# A Helical Binder on an RNase H Domain, Swap by Swap

The surface covered here is strongly basic, with two tryptophans set into it. Arg103 and Arg104 sit side by side on one target helix, with Glu113 further along. Trp100 lies on a nearby strand, and Gln63, Leu64 and Arg71 line another helix that leads to a loop carrying Trp73 and Lys76. The target is an RNase H type-1 domain, a fold best known for cutting the RNA strand of RNA–DNA hybrids.

Target sequence: MKIWIDGSGWNGRESKWIVVFEDGTIRRGSIPEERTNNQMEYEALINALKLADPGDEILTDSQLLVGHLKRGWRVKTQHLLPLFLKAKKLIEEKNIKLTWVPRRENLAGNLLESYEKV

The binder is a 69-residue minibinder that lays its helices 1 and 3 across this surface. Helix 1 reaches Trp100, Arg104 and Arg71; helix 3 runs from Glu113 past Arg103 to Trp73 and Lys76.

Starting design: SIEELFTRAEELLRRLFNIPPSDDEEIDEVAAELRRTLAEIAANGNARDREEVRKYIQDIETILEYMRQ

Here is the predicted structure of the unmutated complex.
């Protein structure tokens, strides 16, 4: 099944993530603490990985996630290393496909923005 | 139109993400064109468009940082 993810860092009140399943199921959460956009992209990924079935495909507009997990980019930011290792393990255990998509093609991003409005 | 400019920007970003790291001239050319496209969006768009432009700028910086290490 296809799963779209997106994360949004601190907006003055909360840091948020969302997971959108192809069947229309939505999972989302927030943290009332300061987090970066990249931390929240990883949180979205990890939450999707925990819920994914083996062989599922996760779609993200984050070059950093794909770079770290698929292209061998070094994790230069120490705060991201634990998240990277956790995501890498889950991807390998479940044989998950991680695919990059443009921002405007990411269903999760469009929906996360709609929750910020009324 | 702003929508056409965003479509162009995403095409350039996908291209930039896939240029081999050894091809410095193409990297510089595509990044420059992408930045010009984003500047046009920022100049002609609304506040929401400018917020989105900042996200694309960060995307460029991330790609360039990791391709040139």
């Amino acid at each position: 099944m296809k799963i779209w993810i997106d994360g949004s860092g601190w907006n003055g009140r909360e840091s948020k993530w969302i997971v959108v399943f192809e069947d229309g199921t939505i999972r989302r959460g927030s943290i009332p603490e300061e987090r970066t956009n990249n931390q929240m992209e990883y949180e979205a990924l990890i939450n999707a990985l925990k819920l994914a079935d083996p062989g599922d495909e996760i779609l993200t507009d984050s070059q950093l996630l794909v770079g770290h997990l698929k292209r061998g980019w070094r994790v230069k930011t120490q705060h991201l290393l634990p998240l990277f290792l956790k995501a890498k393990k889950l991807i390998e255990e479940k044989n998950i496909k991680l695919t990059w998509v443009p921002r405007r093609e990411n269903l999760a991003g469009n929906l996360l923005e709609s929750y910020e409005k009324v | 139109s702003i929508e056409e400019l965003f479509t162009r920007a995403e095409e350039l970003l996908r291209r930039l993400f896939n240029i081999p790291p050894s091809d410095d001239e193409e990297i510089d050319e595509v990044a420059a064109e992408l930045r010009r496209t984003l500047a046009e969006i920022a100049a002609n768009g609304n506040a929401r468009d400018r917020e989105e432009v900042r996200k694309y700028i960060q995307d460029i910086e991330t790609i360039l940082e990791y391709m040139r290490q």

Everything below, structures and outcomes alike, is computed by a structure prediction model and has not been tested in the lab. Each variant carries one swap and is compared with the best design so far.

## E10K

What does E10K do to the affinity of the binder for the target?

Prediction: affinity decreases, by a large margin, so the starting design stays.

Glu10, on helix 1, packs against the target's Pro102 and Arg104 and hydrogen-bonds to the backbone of Arg103 and Arg104. With lysine, the model no longer settles on a reliable placement. A likely reason is charge: a positive side chain now faces two arginines.

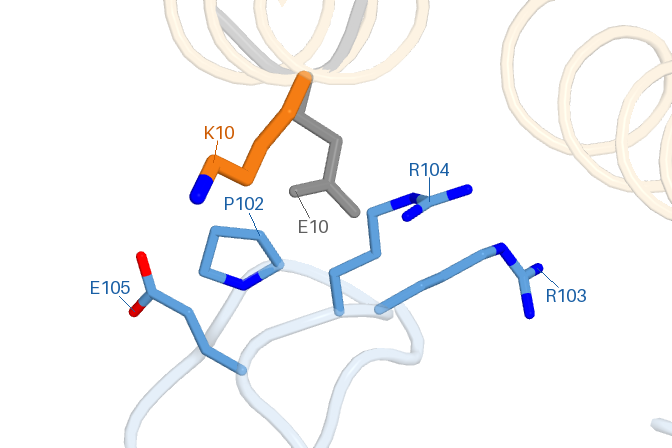
E10K, with the old side chain in gray, the new one in orange and target residues Pro102, Arg103, Arg104 and Glu105 in blue, laid onto the earlier design's pose. These views use one predicted model apiece and draw its polar contacts as dashes; the text follows the consensus of the predictions, so the two can differ.

## F17P

True or false: F17P makes the binder a weaker binder of the target.

Prediction: false, it becomes a much stronger binder, and Pro17 is carried forward.

Phe17, on helix 1, touches the target's Gln63, Val66, Arg71, Trp73 and Trp100. Pro17 keeps only Arg71. Elsewhere, binder Glu10 gains a salt bridge with Arg104, Glu52 gains one with Arg103, and Arg14 hydrogen-bonds to the backbone of Trp100. These new polar contacts may outweigh the lost packing, though the contacts alone don't prove it.

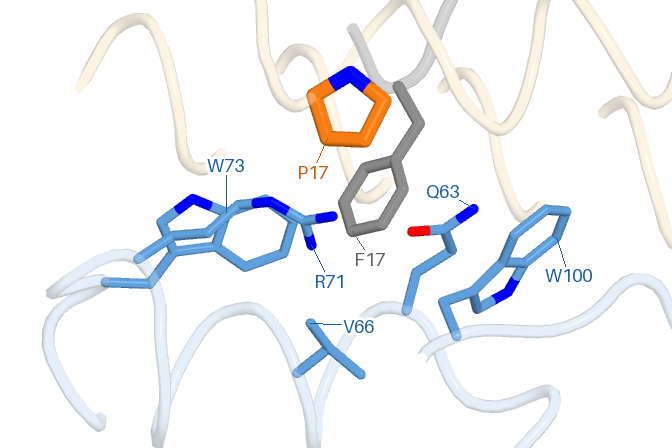
F17P beside target residues Gln63, Val66, Arg71, Trp73 and Trp100.

## D59T

Does D59T improve the affinity of this binder for the target?

Prediction: no, affinity drops sharply, and Asp59 stays.

Asp59, on helix 3, packs on the target's Gln63 and forms a salt bridge with Arg103. Thr59 still packs on Gln63 but has no charge to offer the arginine, which probably accounts for much of the loss. Binder Gln69 also stops packing on Lys76.

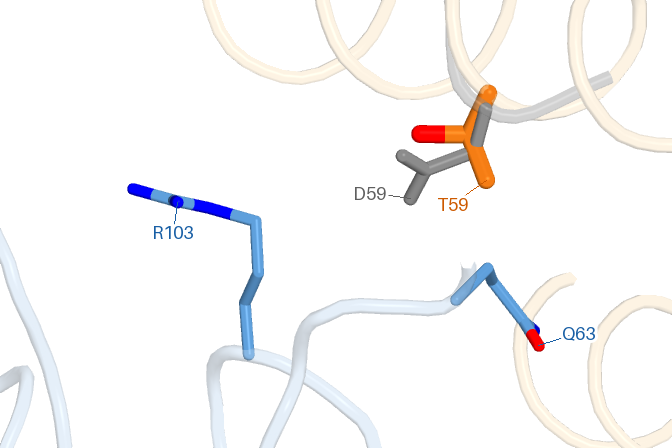
D59T beside target residues Gln63 and Arg103.

## Y66Q

What happens to the binder's affinity for the target with Y66Q?

Prediction: affinity decreases, and Tyr66 stays.

Tyr66, near the end of helix 3, packs on the target's Leu64, Trp73 and Lys76. Gln66 reaches only Trp73. The smaller, non-aromatic side chain covers less of this patch, a plausible reason for the decline.

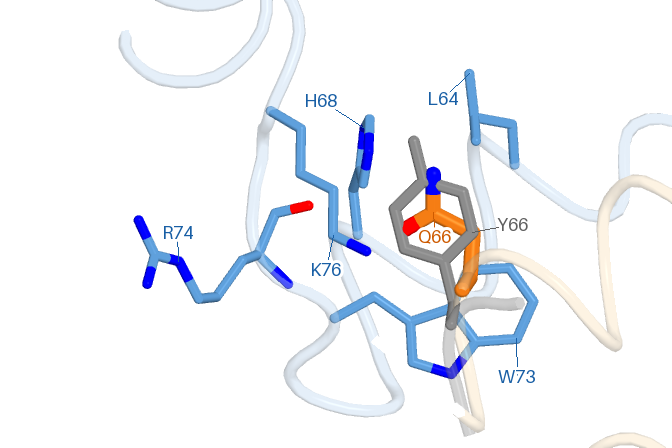
Y66Q beside target residues Leu64, His68, Trp73, Arg74 and Lys76.

## I63E

True or false: I63E makes the binder a weaker binder of the target.

Prediction: true, it becomes much weaker, and Ile63 is kept.

Ile63, on helix 3, packs against the target's Gln63 and Trp73. With glutamate there, the predicted complex loses its definition. Putting a charge where a greasy side chain had packed against tryptophan is the likely problem.

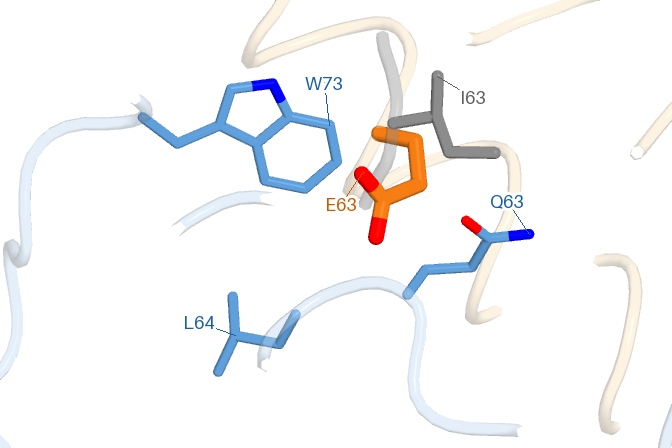
I63E beside target residues Gln63, Leu64 and Trp73, laid onto the earlier design's pose.

## L13Y

Would L13Y improve the affinity of this binder for the target?

Prediction: no, affinity drops by a large margin, and Leu13 remains.

Leu13, on helix 1, packs on the target's Trp100. The tyrosine variant gives no dependable pose, so its contacts can't be read. Tyrosine is bulkier than leucine, and it may simply not fit between helix 1 and the target.

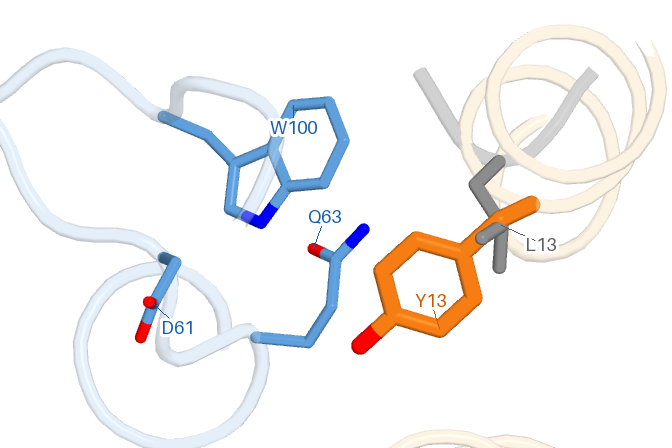
L13Y beside target residues Asp61, Gln63 and Trp100.

## P17R

What is the effect of P17R on the affinity of the binder for the target?

Prediction: affinity decreases greatly, and Pro17 stays.

Pro17 packs on the target's Arg71. Arginine here leaves the model without a trustworthy complex. Like charges meeting at Arg71 may contribute.

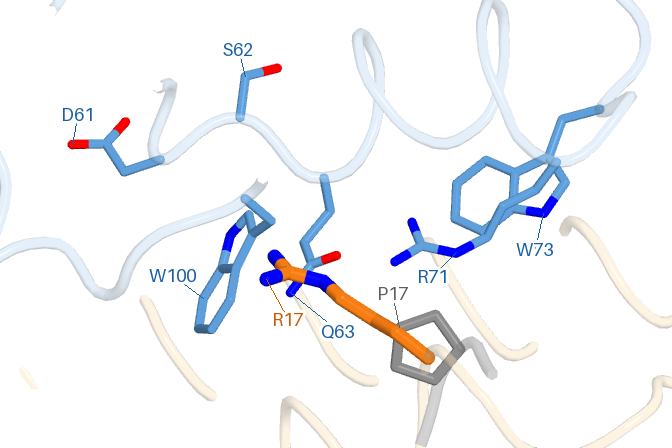
P17R beside target residues Asp61, Ser62, Gln63, Arg71, Trp73 and Trp100, laid onto the earlier design's pose.

## P17I

True or false: P17I makes the binder a weaker binder of the target.

Prediction: true, it becomes much weaker, and Pro17 stays again.

Isoleucine is uncharged, yet the packing on the target's Arg71 again gives way to an uncertain pose. Charge therefore can't be the whole story at this position. Proline's ring restrains its backbone as no other residue's side chain does, and that may be what matters.

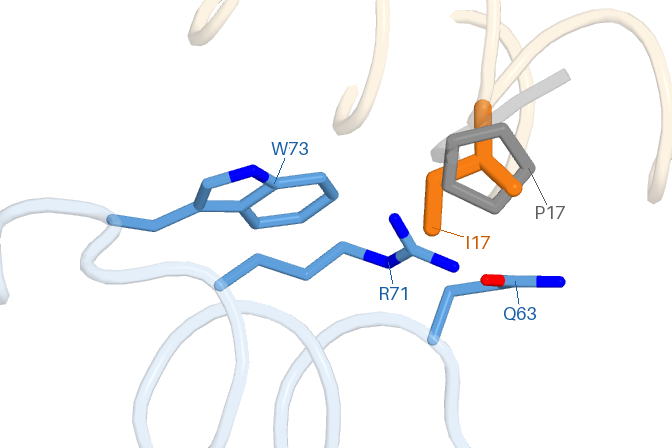
P17I beside target residues Gln63, Arg71 and Trp73.

## L13Q

Does L13Q improve the affinity of this binder for the target?

Prediction: no, affinity drops, and Leu13 holds its place.

Gln13 still packs on the target's Trp100, but contacts around it disappear: Arg14's hydrogen bond to the Trp100 backbone, Glu52's salt bridge with Arg103, and Tyr56's packing on Arg103. A polar side chain is probably a poorer partner for tryptophan than leucine is.

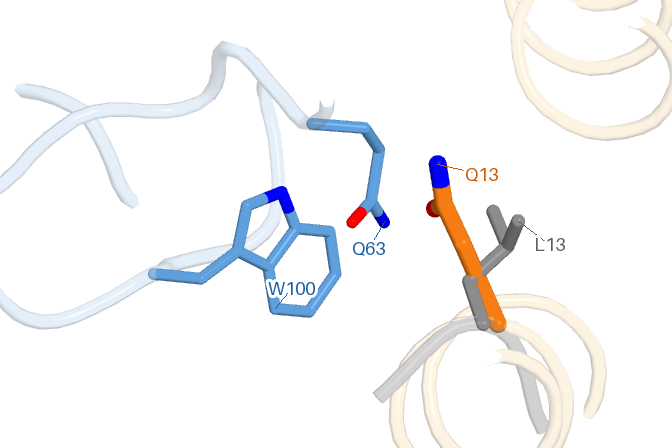
L13Q beside target residues Gln63 and Trp100.

## Y66L

How does Y66L change the affinity of the binder for the target?

Prediction: affinity decreases, and Tyr66 stays.

Leu66 keeps Trp73 but loses the target's Leu64 and Lys76. Binder Thr62 now packs on Leu64, Met67 on Trp73, and Gln69 hydrogen-bonds to the Arg74 backbone. Against that, Ile63 leaves Trp73 and Glu65 loses its salt bridge with Lys76. Those last two losses may tip the balance.

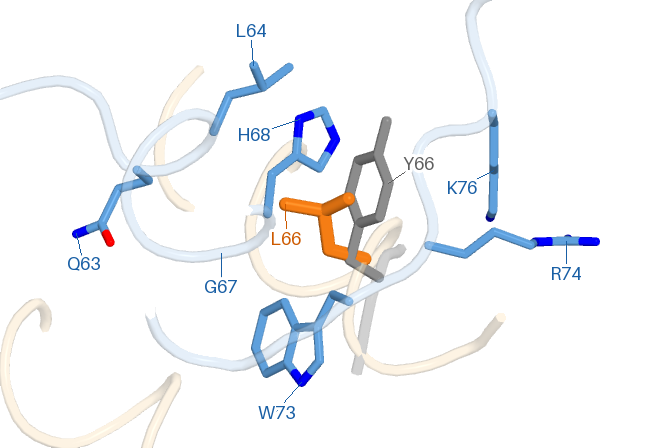
Y66L beside target residues Gln63, Leu64, Gly67, His68, Trp73, Arg74 and Lys76.

## Y66D

True or false: Y66D makes the binder a weaker binder of the target.

Prediction: true, it becomes far weaker, and Tyr66 is retained.

Asp66 packs on Trp73 alone. Further off, Glu52 gives up its salt bridge with the target's Arg103 and sits near Glu113, a like charge, while Asp59 leaves Gln63. Losing that charge pairing probably hurts, although Pro17 gains packing on Trp73.

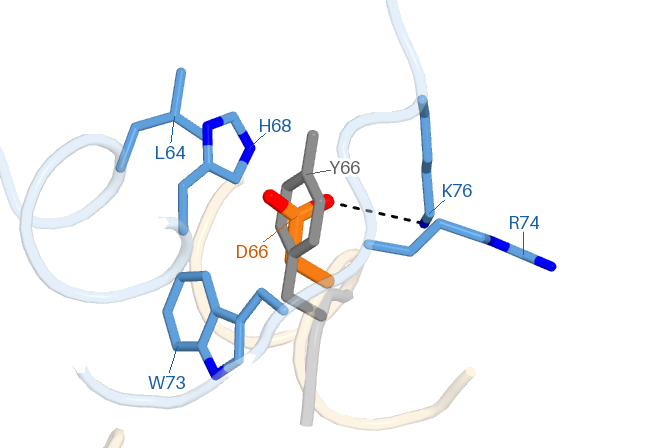
Y66D beside target residues Leu64, His68, Trp73, Arg74 and Lys76.

## Y66G

Does Y66G improve the affinity of this binder for the target?

Prediction: yes, affinity improves, and Gly66 joins the best design so far.

Glycine has no side chain, and only a faint contact with the target's Trp73 survives. Thr62 now packs on Leu64, and Gln69 hydrogen-bonds to the Arg74 backbone. The weaker leucine variant made both of those gains too, so they can't explain the result by themselves. Removing the side chain's bulk may help, but the contacts don't settle it.

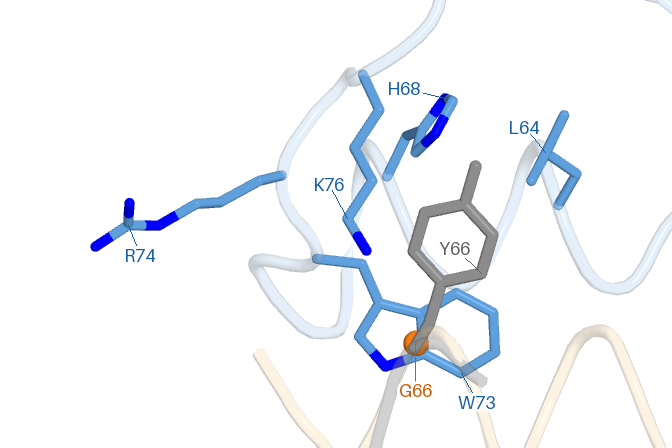
Y66G beside target residues Leu64, His68, Trp73, Arg74 and Lys76.

## T62D

What does T62D do to the affinity of the binder for the target?

Prediction: affinity decreases, and Thr62 stays.

Thr62, on helix 3, packs on the target's Leu64. Asp62 only grazes Leu64 and Trp73, as might be expected of a charged group beside greasy ones. The salt bridges from Glu10 to Arg104 and from Glu52 to Arg103 vanish as well.

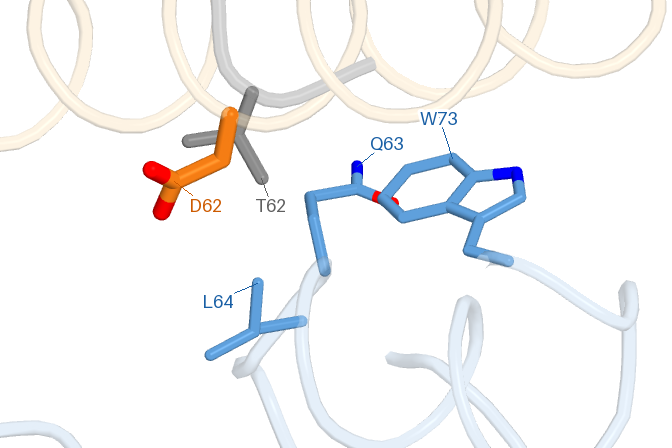
T62D beside target residues Gln63, Leu64 and Trp73.

## E52D

True or false: E52D makes the binder a weaker binder of the target.

Prediction: false, it becomes a stronger binder, and Asp52 is carried forward.

Glu52, on helix 3, has a salt bridge with the target's Arg103. Asp52 gives that up and packs on Arg104. Its neighbors gain: Lys55 hydrogen-bonds to the Asp61 backbone, and Tyr56 to the backbone of Arg103 and Arg104. The shorter acid may let helix 3 sit better here.

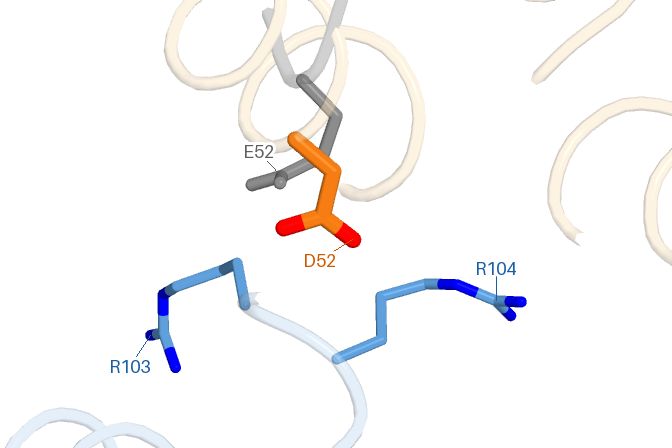
E52D beside target residues Arg103 and Arg104.

## R48F

Does R48F improve the affinity of this binder for the target?

Prediction: no, affinity drops steeply, and Arg48 stays.

Arg48, on helix 3, forms a salt bridge with the target's Glu113, despite Lys117 nearby. Phenylalanine can't pair with that acid, and the model finds no convincing arrangement for the complex. The missing charge is the likeliest cause.

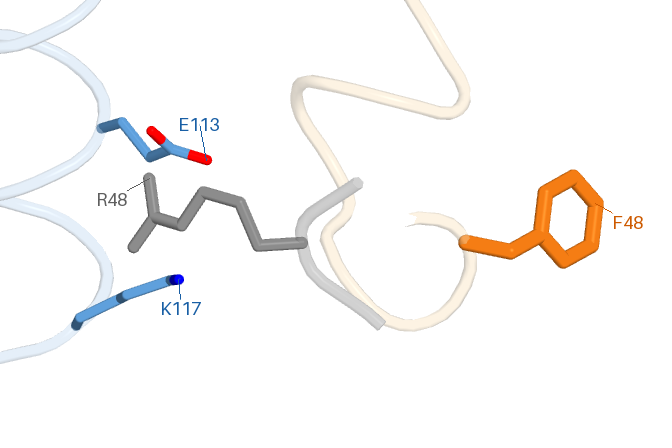
R48F beside target residues Glu113 and Lys117, laid onto the earlier design's pose.

## R48K

How does R48K affect the affinity of the binder for the target?

Prediction: no discernible effect on affinity, so Arg48 stays.

Lys48 keeps the salt bridge with the target's Glu113. Its nearest like charge is now Arg103 rather than Lys117. Preserving the positive charge seems to be enough.

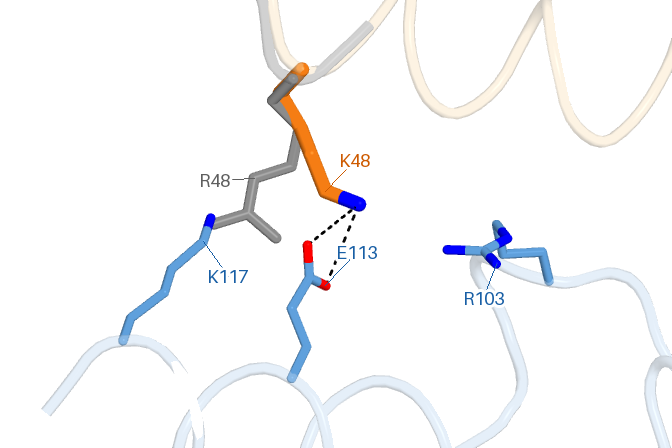
R48K beside target residues Arg103, Glu113 and Lys117.

## N18T

True or false: N18T makes the binder a weaker binder of the target.

Prediction: false; its binding barely shifts, and Asn18 stays.

Asn18, on helix 1, only brushes the target's Arg71, and Thr18 makes no lasting contact. With so little to lose, a steady result is unsurprising.

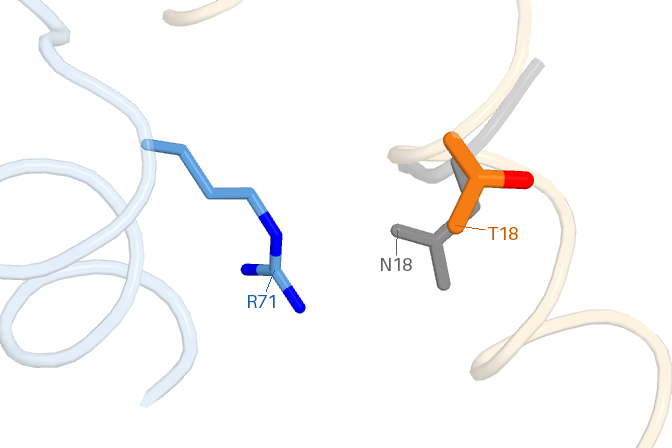
N18T beside target residue Arg71.

## G66D

Does G66D improve the affinity of this binder for the target?

Prediction: no, affinity drops, and Gly66 stays.

Asp66 packs on the target's Trp73 and gains a salt bridge with Lys76, while Asp52 gains one with Arg103. But Glu65 loses its own salt bridge with Lys76, and Thr62 leaves Gln63. One acid seems largely to replace another at Lys76, so the new bridge may add little.

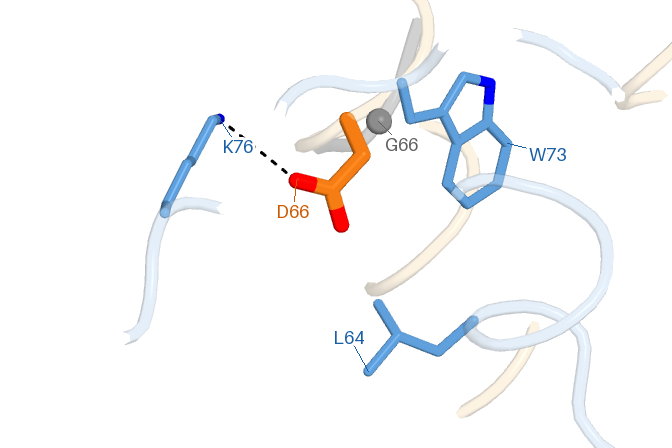
G66D beside target residues Leu64, Trp73 and Lys76.

## P17K

What does P17K do to the affinity of the binder for the target?

Prediction: affinity decreases sharply, and Pro17 stays.

The packing on the target's Arg71 is replaced by a pose too uncertain to interpret. Like charge may add to the trouble, but as isoleucine showed, losing proline seems costly in itself.

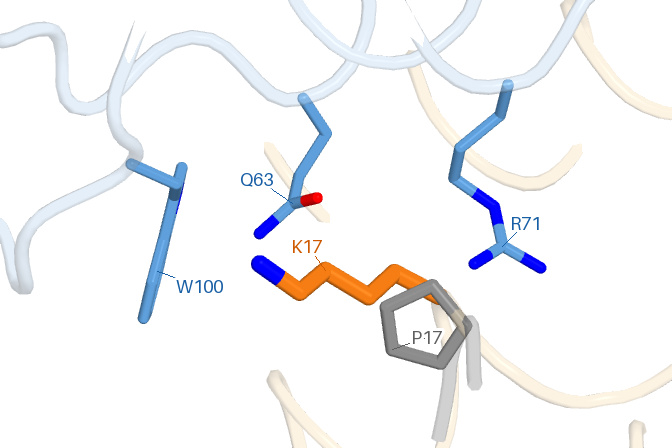
P17K beside target residues Gln63, Arg71 and Trp100.

## The best design overall

The best design carries F17P, Y66G and E52D, and its predicted affinity is far above that of the starting design.

Final design: SIEELFTRAEELLRRLPNIPPSDDEEIDEVAAELRRTLAEIAANGNARDREDVRKYIQDIETILEGMRQ

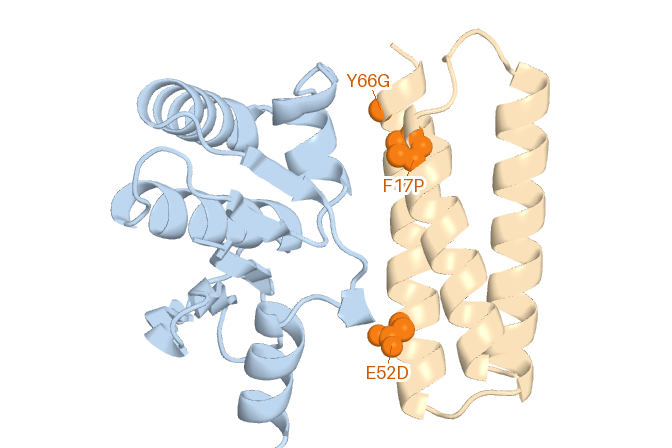
The whole final complex, with the target in pale blue, the binder in pale orange and the side chains that differ from the start as orange spheres.

## What this target wants from a binder

The predictions favor acids facing the target's arginines. Glutamate at 10 and aspartate at 59 both look important, and lysine at 10 or threonine at 59 is costly. At 52, aspartate is favored over glutamate. At 48 the need reverses: a positive side chain, arginine or lysine, pairs with the target's Glu113.

Between the charges, the tryptophans call for greasy side chains of the right size. Leucine at 13 suits Trp100 better than tyrosine or glutamine, and isoleucine at 63 suits Trp73 far better than glutamate. Threonine at 62, beside Leu64, is preferred to aspartate.

Two positions warn against counting contacts. Proline at 17 outdoes phenylalanine, arginine, isoleucine and lysine while touching little, and glycine at 66 outdoes tyrosine, glutamine, leucine and aspartate. Backbone shape and spare room are reasonable guesses, not established causes. Position 18 seems tolerant, at least of threonine.

So the predictions favor matching charge at the rim, keeping charge away from the tryptophans, and not filling every gap.